Target, holo-[acyl-carrier-protein] synthase from Bacillota: MKIFVGTDLIEIERIKKSCQSRRFCERVYSEKELTLFSQKKNPYESMAANWAAKESFAKALGTGVEGFALNEVSCLRDEFGCPYLELTGNALLAAENRRLTFAVSLSHIKDIASAVVIAYEKEDKNG

Starting nanobody, numbered sequentially: EVQLVESGGGLVQAGGSLRLSCVASGIEQLPPVMAWYRQPPGNERDWVATILGSVTTYADSVKGRFTVSRDNAKNTLYLQMNSLEPEDTATYYCWDPFEQIWGQGTLVTVSS

Structure prediction before any mutation:
């Protein structure tokens, strides 16, 4: 099984400042992500972690962010608070064309947020 | 110095409406993320509503009755409260997560 890895670190303050632009927020984050952040008293840690997740996704694909918009890669939380990726548009097409499944982990300490994305080939049902 | 001042609270009968205002001073424009919280008597502050750019979200207990909005020209955040119930009685605060500051609060009392 082939495995691809992307990781990224970002200063939370950089994202906090960038997110003072409404245009930046809406270009980078999906509505589902903005809804997630809106429910947090201090949203900027999660916003920075999610930005790092998108960069890590692009690195795992090996394309950078070319060919898809960042808001096509949503980093959401399941009922247990665990992060997962939801893809739309060109990001989804790229993943499907390469038959890739993704896992994501997020972390932050003090002023830094990080993400790791692991991409791996989908399991075939027919041997 | 950034300051937030809430107003518009008061006594209202159940079923009534109020509009709260939160005016920001010491800042050139409201940040894209602003929120309303409320503190019922003897309880902790509970989240009510958030505006984040064009997205608005609400606690389940107020969905369909409350509307958050903003007027950037006046540096003012609003909370329109309709169909008020006695359970809505609380001191209402606006919250600015960028500056990490609260307003002083405005008391809303809903009588049955």
């Amino acid at each position: 099984m082939k495995i691809f890895v992307g990781t990224d670190l970002i200063e939370i303050e950089r994202i906090k400042k960038s997110c003072q632009s409404r245009r930046f927020c809406e270009r980078v984050y999906s509505e589902k992500e903005l809804t997630l952040f809106s429910q947090k008293k201090n949203p900027y840690e999660s916003m920075a972690a999610n930005w790092a997740a998108k960069e890590s996704f692009a690195k795992a694909l090996g394309t950078g962010v070319e060919g898809f918009a960042l808001n096509e890669v949503s980093c959401l939380r399941d009922e247990f608070g665990c992060p997962y990726l939801e893809l739309t548009g060109n990001a989804l097409l790229a993943a499907e064309n390469r038959r890739l499944t993704f896992a994501v982990s997020l972390s932050h300490i003090k002023d830094i947020a990080s993400a790791v994305v692991i991409a791996y080939e989908k399991e075939d049902k027919n041997g | 110095e950034v300051q937030l001042v809430e107003s518009g609270g008061g006594l209202v009968q159940a079923g009534g409406s109020l509009r709260l205002s939160c005016v920001a001073s010491g800042i050139e424009q409201l940040p894209p993320v602003m929120a309303w919280y409320r503190q019922p008597p003897g309880n902790e502050r509970d989240w009510v509503a958030t505006i984040l750019g064009s997205v608005t979200t609400y606690a389940d207990s107020v969905k369909g009755r409350f509307t958050v909005s903003r007027d950037n020209a006046k540096n003012t955040l609003y909370l329109q409260m309709n169909s008020l119930e006695p359970e809505d009685t609380a001191t209402y605060y606006c919250w600015d997560p960028f500056e990490q500051i609260w307003g002083q609060g405005t008391l809303v009392t809903v009588s049955s």

The site spans the target's helical stretches around K16, Q20, E26, L34, S38 and Y44, and its K40–N42 loop. Every structure and outcome here is a computer prediction, untested in the laboratory. Mutated positions belong to the binder, and the residues they contact belong to the target. Each candidate is compared with the parent, the best design so far.

## Candidate 1

Problem: L52 touches L34, F37 and S38; W95 holds K41; F98 lies against K16, Q20 and Y44. True or false: L52P, W95N and F98W together would impair recognition?

Solution: True; predicted recognition is severely impaired. No reliable pose emerges, and the three mutations cannot be judged separately.

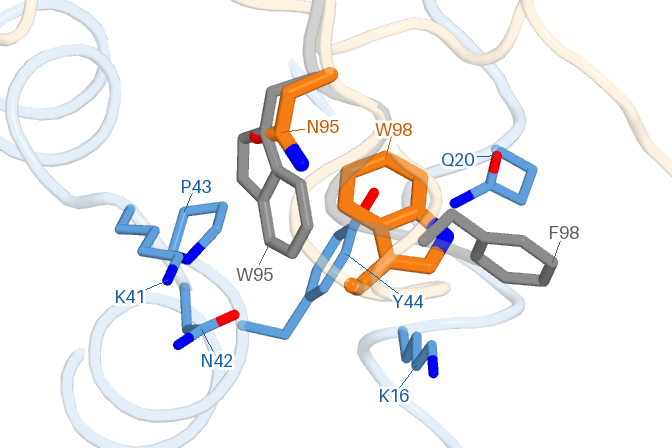
F98W and W95N on the parent's pose near target K16, K41 and Y44, with old side chains gray, new ones orange and target residues blue. These views use one predicted model apiece and draw its polar contacts as dashes; only those that persist from model to model count as bonds in the text.

## Candidate 2

Problem: G53 grazes R22 and E26, and F98 covers K16, Q20 and Y44. Would G53F with F98L loosen the grip?

Solution: Yes, the modelled grip loosens. F53 reaches S21, R22 and C25, but L98 loses Q20 and the backbone hydrogen bond to K16. Leucine may fill this patch less well than a ring.

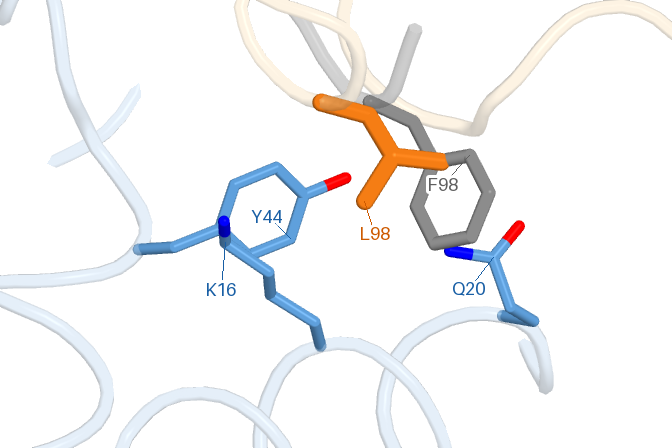
F98L beside target K16, Q20 and Y44.

## Candidate 3

Problem: S54 hydrogen-bonds to E26, and F98's backbone to K16. Do S54R and F98Y favour or disfavour complex formation?

Solution: It is predicted to be favoured, and this becomes the parent. R54 forms a salt bridge with E26, while Y98 keeps phenylalanine's contacts. The charge pair plausibly helps, though neither mutation is tested alone.

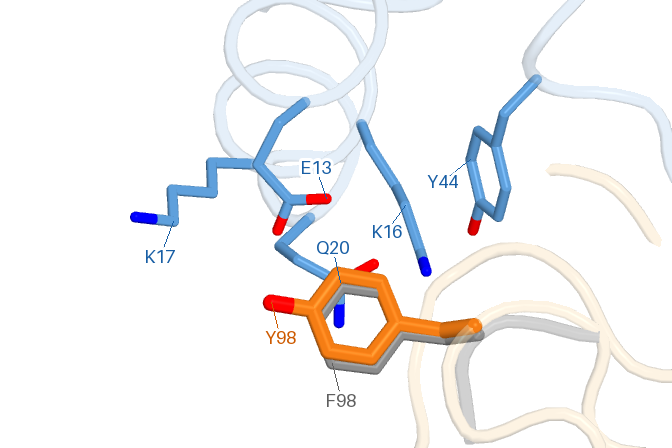
F98Y beside target K16, Q20 and Y44.

## Candidate 4

Problem: R54 pairs with E26; T57 touches T35 and hydrogen-bonds to S38. Should R54I and T57D go into affinity maturation?

Solution: No; they seem to undermine predicted binding badly, leaving no dependable pose. Isoleucine cannot form the salt bridge, and aspartate may be costly to bury against the helix.

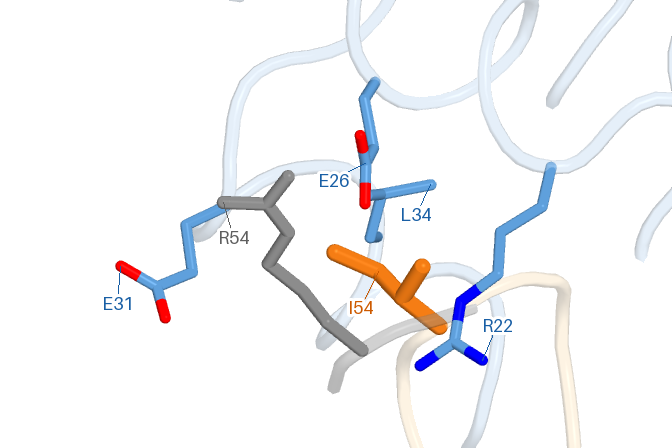
R54I near target R22, E26 and L34.

## Candidate 5

Problem: P32 rests on Q20 and R22, and T57 on T35 and S38. Is binding diminished by P32N with T57S?

Solution: No, predicted binding is enhanced, and both are kept. N32 hydrogen-bonds to the backbone of C19, which proline cannot do, and S57 retains the bond to S38. The new bond may outweigh those lost by R54's backbone and Q100.

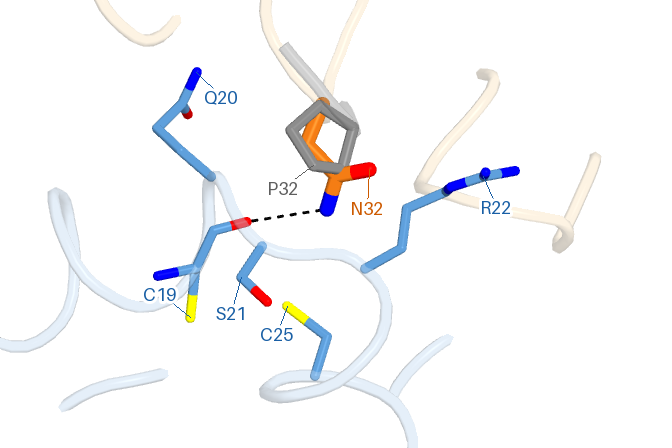
P32N beside target C19, Q20 and R22.

## Candidate 6

Problem: V33 touches Y44, and Q100 now only brushes N42. Do V33Y and Q100T improve binding?

Solution: No, the prediction is a large regression, without a credible pose. Tyrosine may be too bulky at 33, although Q100T could contribute.

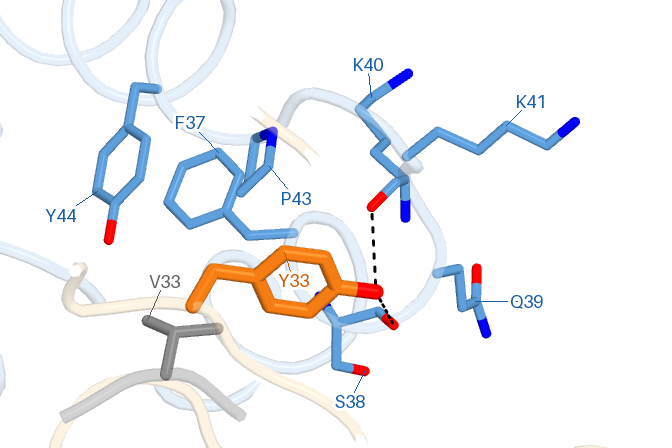
V33Y near target K41, P43 and Y44.

## Candidate 7

Problem: P97 sits on P43, and Y98 on K16, Q20 and Y44. True or false: P97Y with Y98D would impair recognition?

Solution: True, and markedly so in the model. Y97 still meets P43 and D98 hydrogen-bonds to Y44, but D98 loses Q20, and binder Y37, W47 and L52 shed contacts. A polar bond apparently cannot compensate for this lost packing.

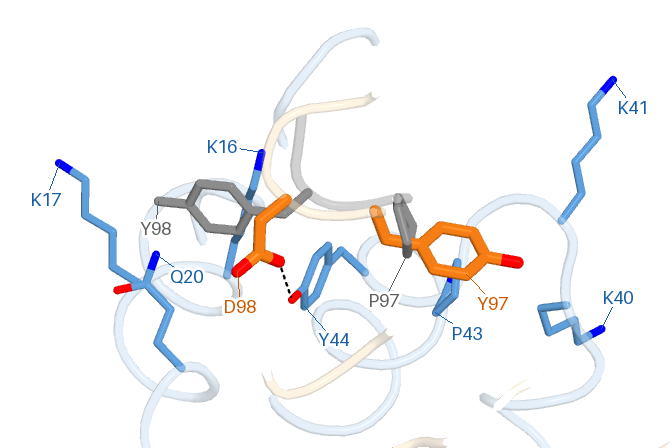
Y98D and P97Y near target K16, P43 and Y44.

## Candidate 8

Problem: R54 pairs with E26, S57 bonds to S38, and Y98 covers K16, Q20 and Y44. Would R54V, S57F and Y98H loosen the grip?

Solution: Yes, the predicted grip is far looser. The binder shifts: V54 has no lasting contact, F57 meets M1 and Y120, and H98 lands around S114. Altering three contact points probably unseats the original pose.

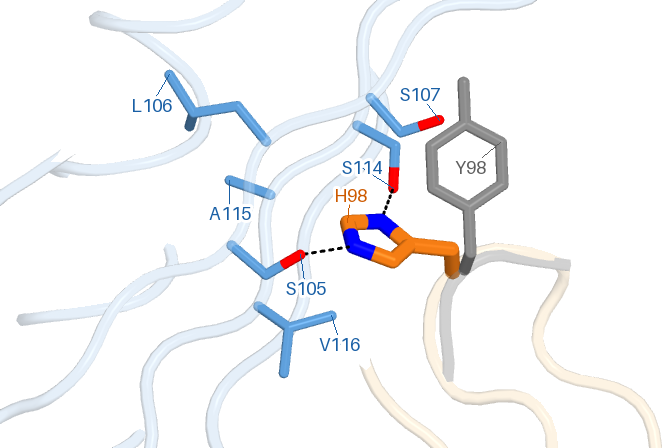
Y98H near target S107, S114 and V116, with the parent laid onto the new pose.

## Candidate 9

Problem: V33 touches Y44, while Q29 and E99 make no lasting contact. Is complex formation favoured or disfavoured by Q29S, V33I and E99H?

Solution: Favoured, the model says, and all three carry forward. I33 reaches P43, Y44 and M47, P97 gains Y44, and Q100 regains its bond to N42. Since S29 and H99 stay off the target, isoleucine's fuller hydrophobic fit is the likeliest explanation.

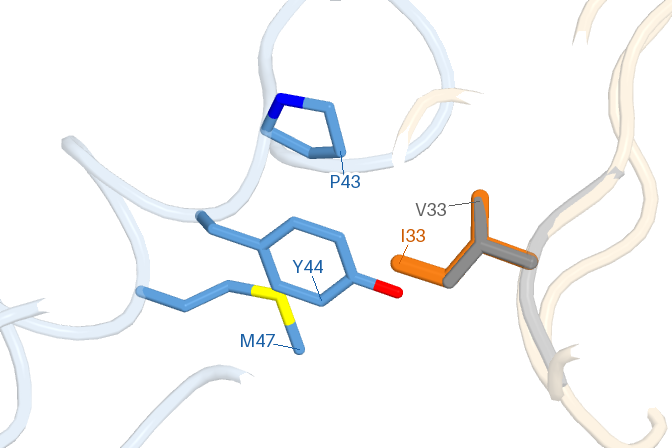
V33I beside target P43, Y44 and M47.

## Candidate 10

Problem: Q100 hydrogen-bonds to N42; E28 and S29 have no steady partner. Should E28T, S29E and Q100E enter affinity maturation?

Solution: They are optional; predicted binding seems unaffected, so the parent stays. T28 and E29 remain free, and E100 only grazes K16. The N42 bond looks dispensable.

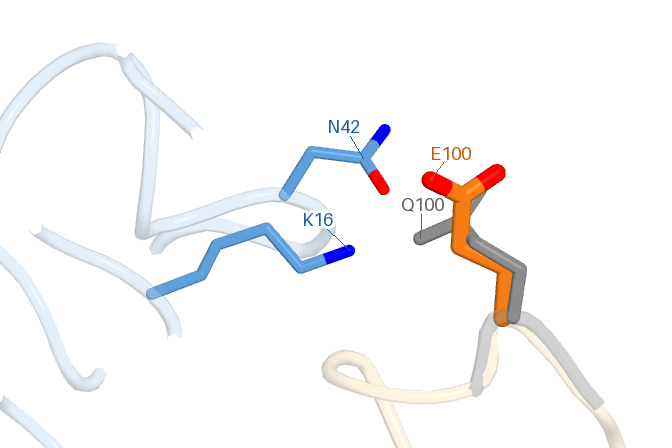
Q100E near target K16 and N42.

## Candidate 11

Problem: T50 packs against S38 and bonds to its backbone; Y98 covers K16, Q20 and Y44. Is binding diminished by T50I with Y98W?

Solution: Yes, predicted binding is greatly diminished, with no trustworthy pose. Isoleucine lacks threonine's hydrogen-bonding hydroxyl, and tryptophan may be oversized; either could be responsible.

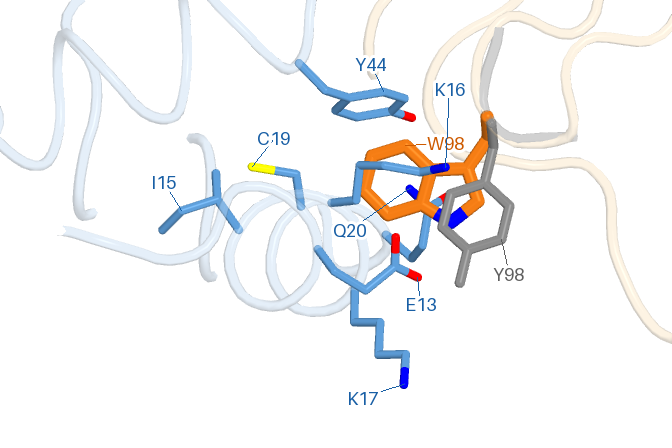
Y98W on the parent's pose near target K16, Q20 and Y44.

## Candidate 12

Problem: L52 touches L34, while S57 now only skims T35 and S38. Are L52V and S57G an improvement?

Solution: No; computed binding is neither better nor worse, and the parent stands. V52 leans on S38 instead, and G57 hardly meets it. Both positions seem to tolerate this modest trimming.

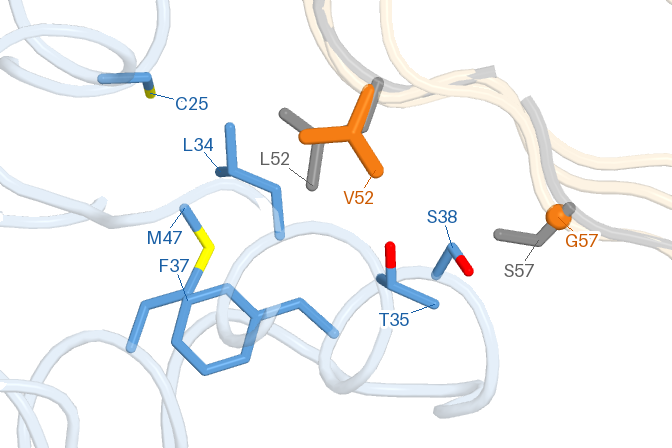
L52V and S57G near target L34, T35 and S38.

## Candidate 13

Problem: T50 bonds to the backbone of S38, and L52 touches L34. True or false: T50E with L52I would impair recognition?

Solution: True; modelled recognition falls sharply, and no convincing pose remains. Isoleucine is a conservative swap, so suspicion falls on the longer, charged glutamate pressed against S38.

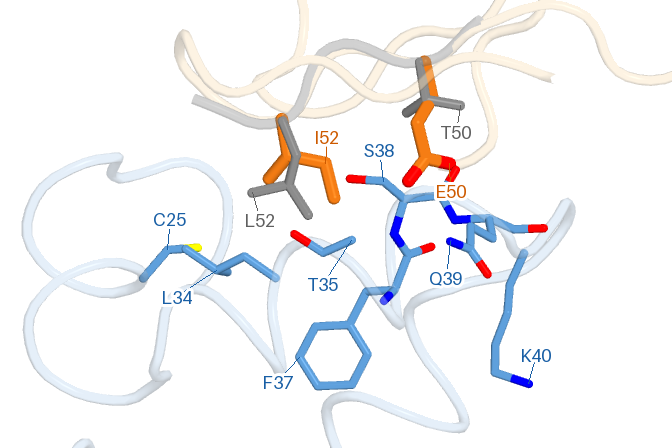
L52I and T50E on the parent's pose near target L34 and S38.

## Candidate 14

Problem: R54 pairs with E26 while lying against the like-charged R22; S57 skims T35 and S38; Y98 covers K16, Q20 and Y44. Would R54Q, S57N and Y98V loosen the grip?

Solution: Yes, the grip is expected to loosen greatly. N57 bonds to S38, but Q54 keeps only R22, and V98 no longer packs against K16 or Q20. Losing the salt bridge and ring probably outweighs any relief from repulsion.

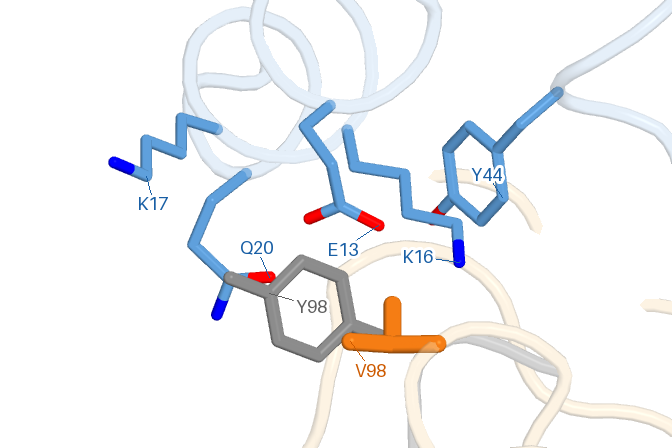
Y98V beside target K16, Q20 and Y44.

## Candidate 15

Problem: N32 bonds to C19 and Q20, T50 to S38, and P97 rests on P43 and Y44. Do N32I, T50N and P97E favour or disfavour complex formation?

Solution: It is disfavoured in the prediction. I32 trades the C19 bond for packing, N50 bonds to S38 without packing, and E97 keeps proline's partners. Binder I33, W47 and W95 also lose contacts, suggesting a poorer overall fit.

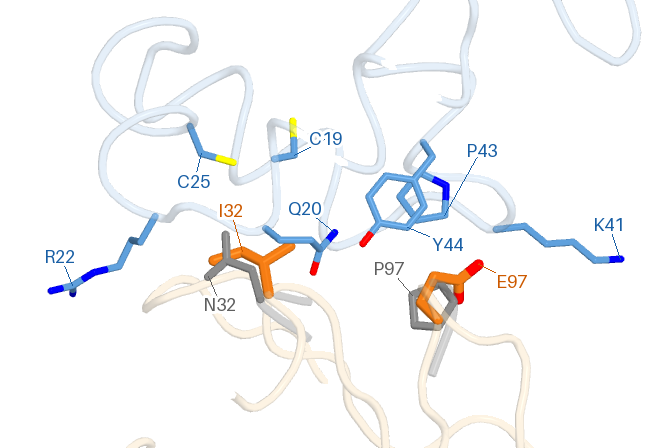
N32I and P97E near target C19, Q20, P43 and Y44.

## Candidate 16

Problem: P97 touches P43 and Y44, and Y98 touches K16, Q20 and Y44. Should P97W and Y98N go into affinity maturation?

Solution: No; predicted binding suffers heavily. W97 spreads over K41, N42 and P43, while N98 bonds to Q20, and neither reaches Y44. Binder W95 loses K41, perhaps crowded out by the new tryptophan.

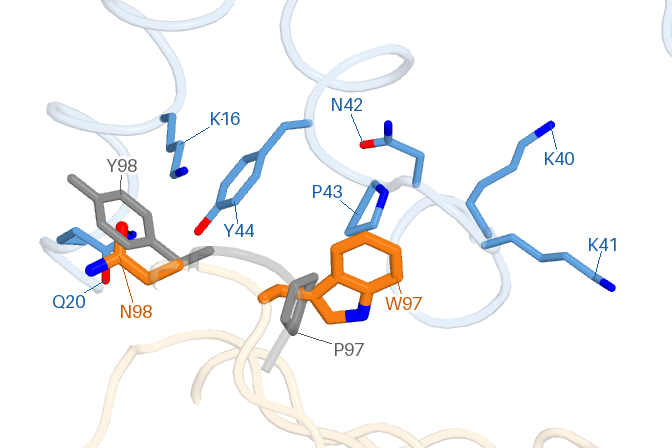
Y98N and P97W near target Q20, K41, P43 and Y44.

## Candidate 17

Problem: L52 touches L34, S57 skims T35 and S38, and Y98 covers K16, Q20 and Y44. Is binding diminished by L52G, S57D and Y98D?

Solution: Yes, predicted binding is much diminished, and no pose is well supported. Stripping two packing side chains while adding two negative charges probably leaves too little to hold the site.

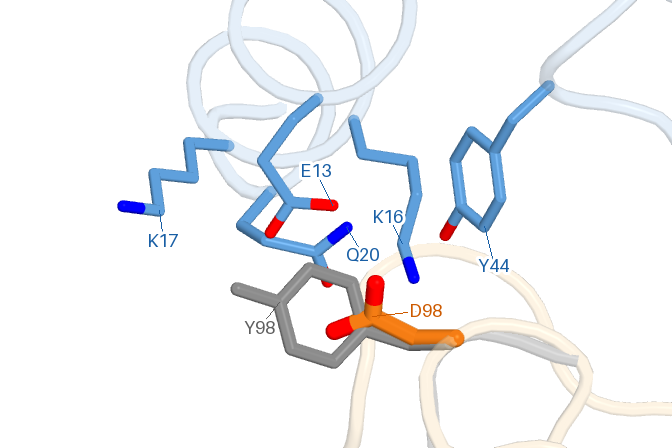
Y98D on the parent's pose near target K16, Q20 and Y44.

## The resulting design

The best design is candidate 9, carrying Q29S, P32N, V33I, S54R, T57S, F98Y and E99H. Its interface is confidently modelled, and it is predicted to bind far better than the start.

Final sequence: EVQLVESGGGLVQAGGSLRLSCVASGIESLPNIMAWYRQPPGNERDWVATILGRVTSYADSVKGRFTVSRDNAKNTLYLQMNSLEPEDTATYYCWDPYHQIWGQGTLVTVSS

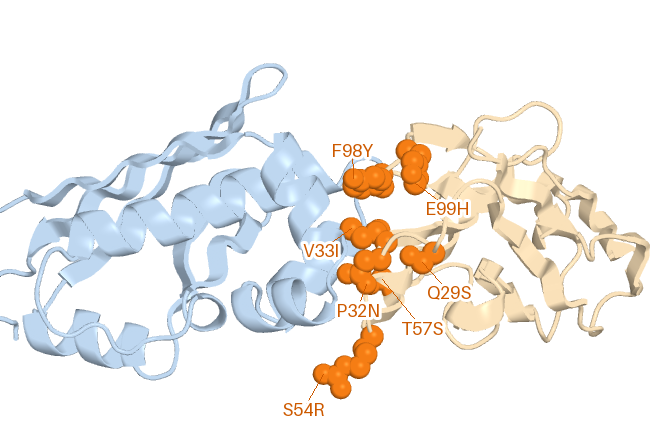
The final complex, target pale blue and binder pale orange, with side chains that differ from the start as orange spheres.

## What this target wants

Because mutations came in groups, these preferences are inferences. The predictions favour tyrosine or phenylalanine at binder position 98, against target K16, Q20 and Y44, and a medium hydrophobic residue such as isoleucine at 33, against P43, Y44 and M47. They favour polar partners elsewhere: asparagine at 32 for the C19 backbone, threonine at 50 for S38, and arginine at 54 for E26.

Around these, the favoured design keeps compact P97 on P43 and Y44, L52 and V55 on L34, W47 on Q39, and Y37, W95 and W102 around K41. Small residues suit 57, while 28, 29 and 100 tolerate some change. The predictions argue against bulky rings at 33 or 97, aspartate at 57, replacing T50, removing the charge at 54, and tryptophan or smaller side chains at 98.